The target was S-adenosylmethionine decarboxylase from Chlamydiota.

Target sequence, possibly a single domain: MFKNLFLISTISSKKLDDEVVGRYTEENPWGMNCSIDLYEADPKLIKDIEYVKKFMKDLVKSINMKAYGEPVVVHFGDIPRVAGISAMQLIETSSITAHFADATNSVHIDIFSCSSFRPHKAALFCKKYFKAEEERISPVIFRF

Starting minibinder sequence: MSEVEERLIEVLRRRGVDPDEVLARLRALARKHGKDAEEVIDIHLYVVQALYAEPGFDQLVEEVLDELDEYLGQ

The two are predicted to dock like this:
Amino acid sequence: MFKNLFLISTISSKKLDDEVVGRYTEENPWGMNCSIDLYEADPKLIKDIEYVKKFMKDLVKSINMKAYGEPVVVHFGDIPRVAGISAMQLIETSSITAHFADATNSVHIDIFSCSSFRPHKAALFCKKYFKAEEERISPVIFRF
Amino acid sequence: MSEVEERLIEVLRRRGVDPDEVLARLRALARKHGKDAEEVIDIHLYVVQALYAEPGFDQLVEEVLDELDEYLGQ
Repeated sequence: MFKNLFLISTISSKKLDDEVVGRYTEENPWGMNCSIDLYEADPKLIKDIEYVKKFMKDLVKSINMKAYGEPVVVHFGDIPRVAGISAMQLIETSSITAHFADATNSVHIDIFSCSSFRPHKAALFCKKYFKAEEERISPVIFRF
Repeated sequence: MSEVEERLIEVLRRRGVDPDEVLARLRALARKHGKDAEEVIDIHLYVVQALYAEPGFDQLVEEVLDELDEYLGQ
């Protein structure tokens, strides 16, 4: 019997990611993308510009990619429903955007890459980074 | 050295964990359970990368090794 449910669920995510990477190799698309949504994130963390800058850099490393330049991280506050930090990071084969919602404590992340990545690993990383209660991942889209 | 091993070494060093000891234990686990060493290393890498930014990373690496031993013994 396993003592750590995190290990079991993480191995399940690895099986899904291995299938995605295998399909990418066989279909050989131009690229792929997915969206990751986090819910009930820590409100202090999602409002901290320096924490978000560090997150963008760490996310790039967690998906085995190389950042191009520094992340752009800006707070927008004019429209309360969507107010929060917006962030973007170019990477050599990819781009990442993220929007952090002050009103709902949610985070909305898009990863577009010209090479394969592991979307479920990325989602678990993001969830733990912001101490979110739930995550959702979109279907993966291969771009031909 | 395989790409999986190189990546695990990089992750562990970046967080201050001795990669030589971890790799030796992973190879020992693979031998103990009759598994491919690269596959066992790849599982461990996947899990610790998900934990990359966690406080107490060194302790979490050890916990994952212990739980992996139980998992492989099924």

Every structure and outcome described here reflects how a computational model saw the interface, and none was measured in a laboratory.

## Round 1: Position 49

Gln49→Glu, in the binder's third helix, ranked higher than the starting design. Glutamine had hydrogen-bonded to target Asn64 and Lys121. Glutamate gave up Asn64 but stayed against Lys121 and formed a salt bridge with it, suggesting that this lysine was better served by a negative charge than by a neutral amide. The variant became the reference, the best design so far.

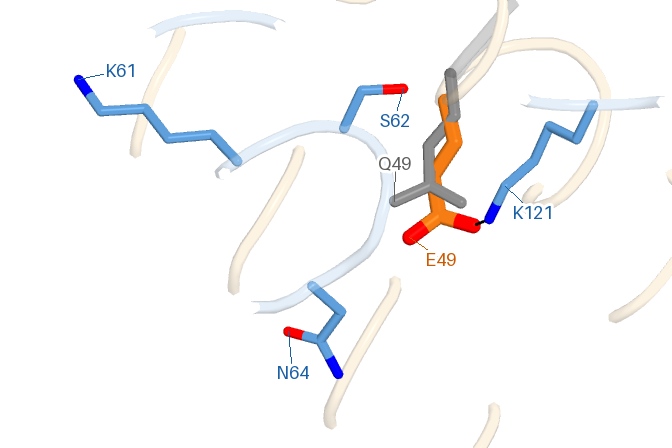
Gln49→Glu, with the old side chain in gray, the new one in orange, and target Lys61, Ser62, Asn64 and Lys121 in blue. Each close-up shows one of several predicted models, with close polar atoms joined by dashes; some don't hold up in repeat predictions, and the text doesn't count them.

## Round 2: Positions 47 and 49

Val47→Trp, combined with the reversion Glu49→Gln, was disfavored by the calculation and was not kept. Valine had rested on target Thr10, whereas the bulky tryptophan hydrogen-bonded to it and reached Leu7 and Ile11. Binder Ile43 lost its own contact with target Ile11. The reversion also removed the salt bridge to target Lys121, so the decline could not be assigned to tryptophan alone.

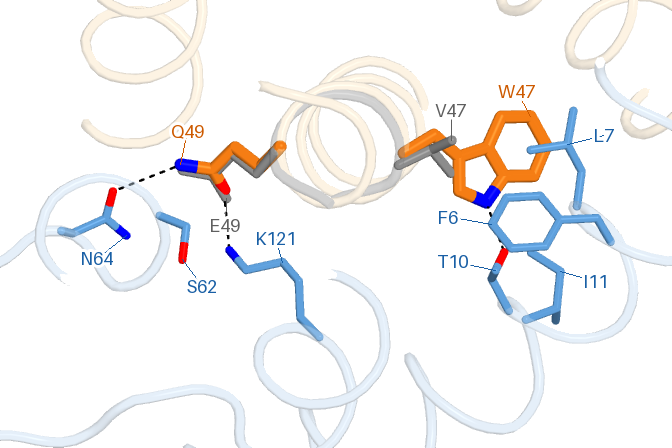
Val47→Trp and Glu49→Gln near target Leu7, Thr10, Ile11, Asn64 and Lys121.

## Round 3: Positions 63 and 67

Glu63→Gln and Glu67→Asp, both in the fourth helix, ranked about level with the reference, which was retained. Neither side chain at position 63 engaged the target consistently. Shortening the acid at position 67 preserved its charge and moved its contact from target Lys3 to Asn4, apparently an even exchange.

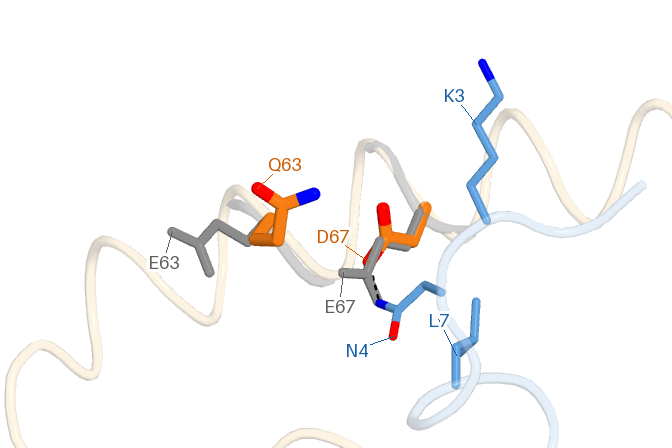
Glu63→Gln and Glu67→Asp with target Lys3, Asn4 and Leu7.

## Round 4: Positions 50 and 51

Ala50→Val and Leu51→Phe, at the end of the third helix, came out ahead in the prediction. Alanine had only grazed target Leu124 and Phe125, while valine packed against Leu124. Phenylalanine kept the leucine's contacts with target Phe6 and Lys128 and added Phe2, and binder Tyr52 settled against target Asp58 and Phe125. Fuller hydrophobic packing was a plausible cause, although the two contributions were not separated. Both mutations were carried forward.

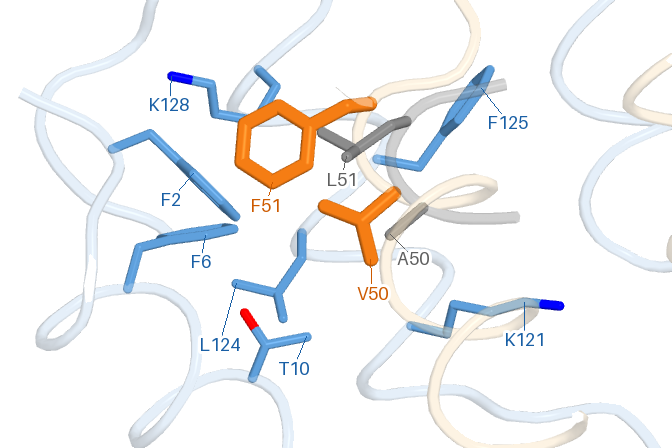
Ala50→Val and Leu51→Phe among target Phe2, Phe6, Leu124, Phe125 and Lys128.

## Round 5: Positions 46 and 67

With Tyr46→Ile and Glu67→Leu, the design ranked far lower and was set aside. From the third helix, Tyr46 had lain against target Thr10, Ser13, Lys14, Asp17, Arg118 and Lys121, hydrogen-bonding to Asp17 and to the backbone of Ser13, Lys14 and Lys121. Binder Glu67 had touched target Lys3 and Leu7. The variant could not be placed reliably. Isoleucine's lack of a ring and hydroxyl offered a likely explanation, but Leu67 may have contributed.

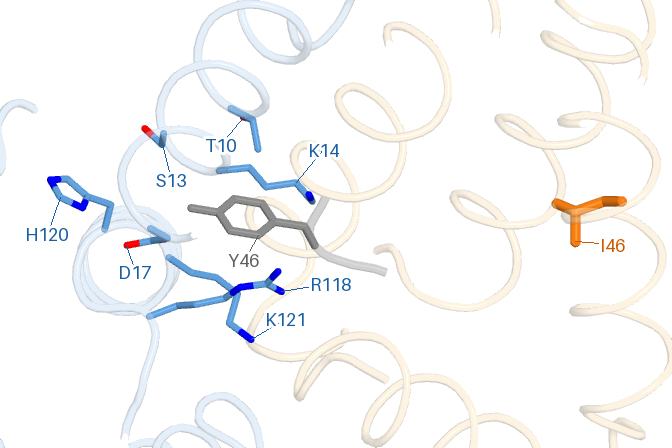
Tyr46→Ile, laid onto the earlier design's pose, with target Ser13, Lys14, Asp17 and Lys121.

## Round 6: Positions 47 and 54

The calculation was essentially indifferent to Val47→Ile with Glu54→Ser, and the reference stood. Isoleucine kept the valine's contact with target Leu7 but not with Thr10. In the loop after the third helix, glutamate and serine alike only brushed target Lys128, which may be why removing the charge had no evident cost.

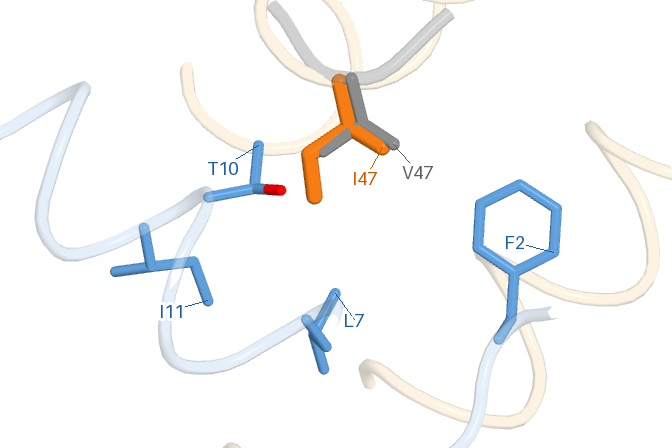
Val47→Ile beside target Phe2, Leu7, Thr10 and Ile11.

## Round 7: Positions 47 and 50

Pairing Val47→Ile with Val50→Ile also left the ranking about the same, and neither was adopted. Ile47 again touched target Leu7 without Thr10. Ile50 reached target Lys121 as well as Leu124, but binder Tyr52 lost its packing against target Asp58 and Phe125. Slightly larger β-branched side chains thus seemed tolerated, with gains and losses perhaps cancelling.

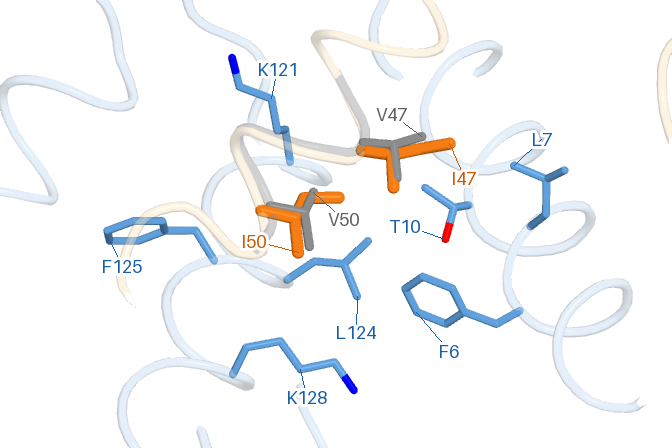
Val47→Ile and Val50→Ile with target Leu7, Thr10, Lys121 and Leu124.

## Round 8: Position 46

Tyr46→Asp alone was heavily disfavored, so tyrosine stayed. No dependable binding arrangement emerged. An acid might have seemed suited to target Lys14, Arg118 and Lys121, but aspartate was probably too short to replace the tyrosine's packing and hydrogen bonds, and target Asp17 may have repelled it.

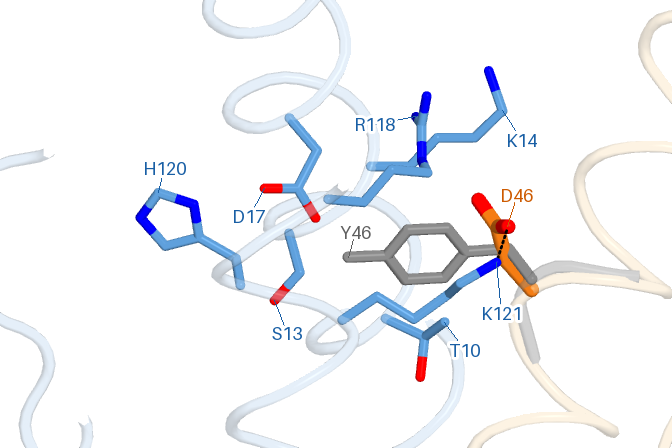
Tyr46→Asp with target Lys14, Asp17, Arg118 and Lys121.

## Round 9: Positions 21 and 51

Glu21→Tyr, in the second helix, together with the reversion Phe51→Leu, was favored by the calculation and gave the new reference. Position 21 had no persistent contact with the target before or after. Leucine kept target Phe6 and Lys128 but relinquished Phe2. Elsewhere, binder Glu54 came to rest on target Lys128, and binder Asp42 lost a salt bridge to target Arg118. These contacts did not explain the gain, although the result suggested that Phe51 was dispensable.

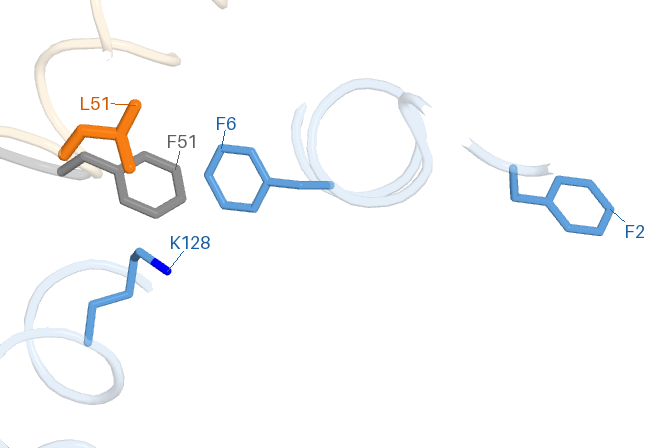
Phe51→Leu beside target Phe2, Phe6 and Lys128.

## Round 10: Position 46

Tyr46→Gln came out far behind the reference and was dropped. Glutamine still lay against target Lys14, Arg118 and Lys121, hydrogen-bonding to Arg118 and Lys121, but the tyrosine's contacts with Thr10, Ser13 and Asp17 disappeared. Together with the isoleucine and aspartate variants, this implied that the site needed a large ring with a polar tip, for which neither hydrophobicity nor polarity alone could substitute.

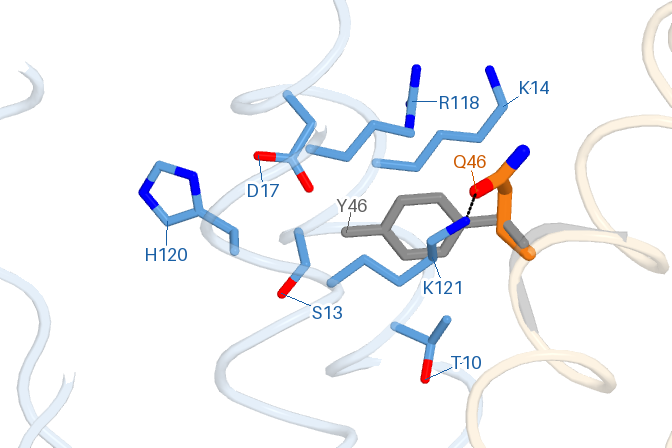
Tyr46→Gln among target Thr10, Ser13, Lys14, Asp17, Arg118 and Lys121.

## Round 11: Positions 50 and 71

The variant carrying Val50→Leu and Tyr71→Met was expected to be a much weaker binder and was not retained. Leucine kept target Leu124 and gained Lys121 and Phe125, but lost Phe6. Methionine, in the fourth helix, added target Leu7 to the existing Ile11 contact. Meanwhile, binder Tyr46 lost its hydrogen bond to the backbone of target Ser13, and binder Val47 parted from target Leu7. Either mutation may therefore have gained local contacts at its neighbours' expense.

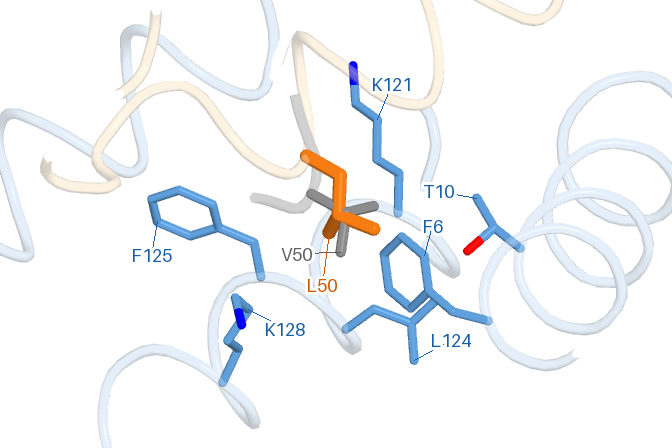
Val50→Leu with target Phe6, Lys121, Leu124 and Phe125.

## Round 12: Positions 42 and 50

Asp42→Arg with Val50→Thr, both in the third helix, ranked far lower, leaving the reference unchanged. Aspartate had formed a salt bridge with target Lys14, and valine had packed against target Phe6 and Leu124. The variant's placement was too uncertain to assign contacts. A positive charge facing lysine and a hydroxyl in a hydrophobic patch were both plausible liabilities, but neither was tested alone.

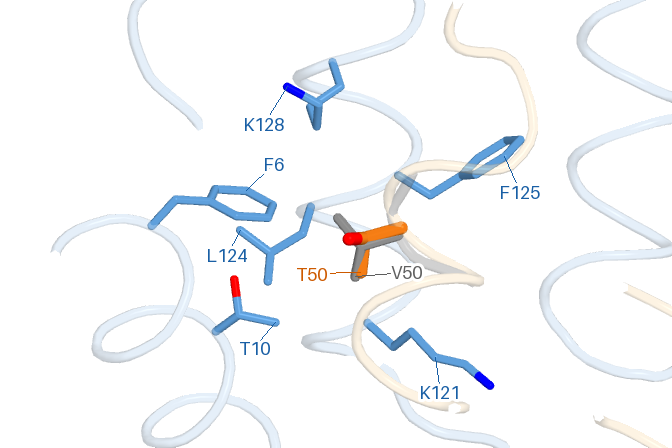
Val50→Thr near target Phe6, Thr10, Leu124 and Phe125.

## Round 13: Positions 53 and 70

The calculation disfavored Ala53→Leu with Glu70→Arg, and neither was kept. In the loop, leucine added target Phe125 to the alanine's contact with Tyr129, but binder Tyr52 lost target Phe125 and binder Leu51 lost target Lys128. In the fourth helix, Glu70 had skimmed target Lys3 and Asn4, whereas arginine found no lasting partner. Crowding in the loop or the charge reversal near Lys3 could have been responsible.

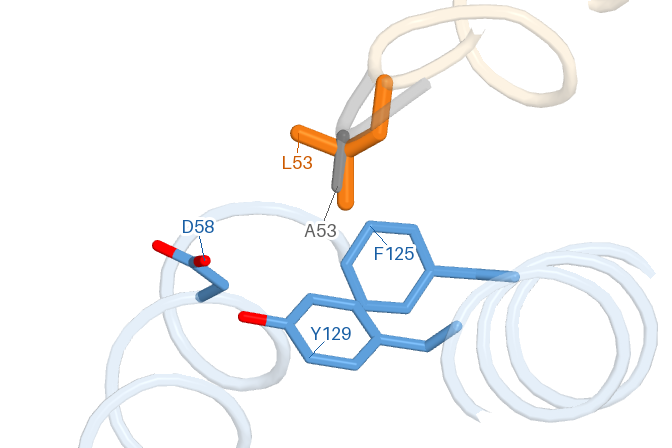
Ala53→Leu beside target Asp58, Phe125 and Tyr129.

## Round 14: Positions 49 and 63

Glu49→Asp and Glu63→Gln gave a design expected to be a stronger binder, and both entered the reference. The shorter acid preserved the salt bridge to target Lys121 while also packing against Ser62 and hydrogen-bonding to it. Gln63 met target Met1 and Phe2, where glutamate had made no regular contact. Its lack of evident effect in round 3 pointed toward Asp49 as the cause, but its new contacts here left the credit unresolved.

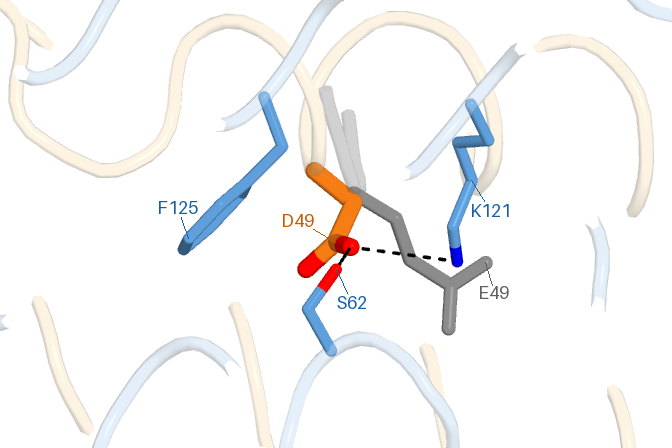
Glu49→Asp with target Ser62, Lys121 and Phe125.

## Round 15: Positions 64 and 68

Val64→Leu and Leu68→Pro came out far behind in the prediction and were discarded. Valine had packed against target Phe2, while Leu68 had only a glancing contact with target Leu7. No trustworthy complex was obtained for the variant. Proline, which lacks the backbone hydrogen-bond donor used in a helix, probably disrupted the fourth helix, though an effect of Leu64 could not be excluded.

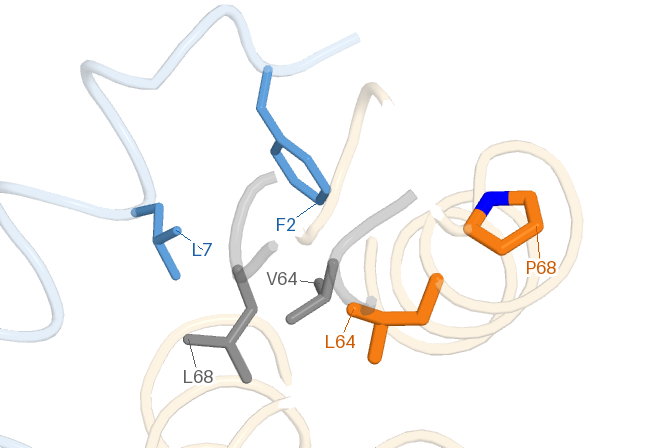
Val64→Leu and Leu68→Pro, laid onto the earlier design's pose, with target Phe2 and Leu7.

## Round 16: Positions 49 and 50

Asp49→Glu with Val50→Ile ranked lower, and the reference was retained. Glutamate kept the salt bridge to target Lys121 but lost Ser62. Isoleucine added target Lys121 to Leu124, while binder Val47 lost target Leu7. Since Ile50 had appeared tolerated in round 7, the missing Ser62 hydrogen bond was the likelier explanation.

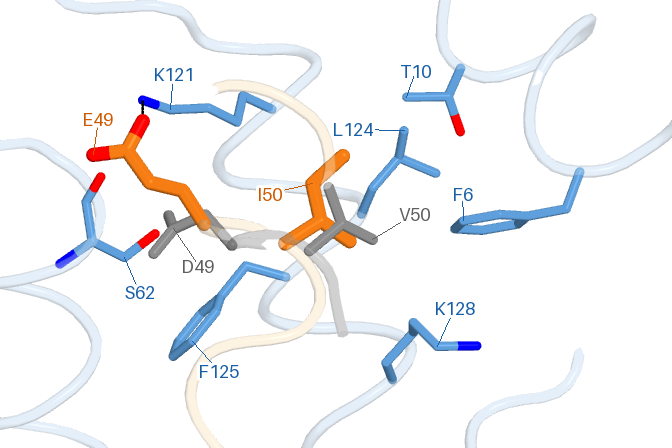
Asp49→Glu and Val50→Ile near target Ser62, Lys121 and Leu124.

## The final design and the target's preferences

The best design overall was that of round 14, which ranked far higher than the start and had a confidently predicted interface. Its net mutations were Glu21→Tyr, Gln49→Asp, Ala50→Val and Glu63→Gln.

Final sequence: MSEVEERLIEVLRRRGVDPDYVLARLRALARKHGKDAEEVIDIHLYVVDVLYAEPGFDQLVEQVLDELDEYLGQ

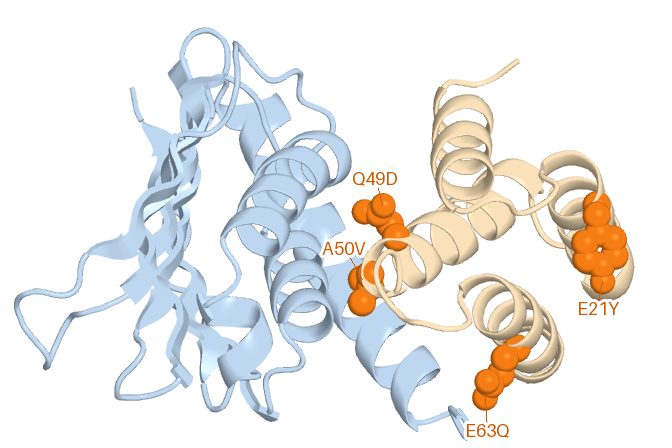
The whole final complex, with the target in pale blue, the binder in pale orange and the side chains that differ from the start as orange spheres.

The predictions favored an interface carried by the binder's third helix, above all by Tyr46, whose ring and hydroxyl suited the site between target Thr10–Asp17 and Arg118–Lys121. They also favored an acid on either side of it, with Asp42 facing target Lys14 and Arg118, and position 49 facing target Lys121. There aspartate, which also reached target Ser62, appeared preferable to glutamate.

Moderately sized hydrophobic side chains sufficed nearby: binder Val47 on target Leu7 and Thr10, Val50 on target Leu124, and Leu51 on target Phe2 and Phe6. In the binder's loop, Tyr52 and the small Ala53 covered target Phe125 and Tyr129, respectively. The fourth helix surrounded target Phe2 with Leu60, Gln63, Val64 and Glu67, and set Tyr71 against target Ile11.

The predictions argued most clearly against replacing Tyr46. With less certainty, because these mutations came in pairs, they also disfavored arginine at positions 42 and 70, tryptophan at 47, leucine or threonine at 50, leucine at 53, methionine at 71 and proline within the fourth helix.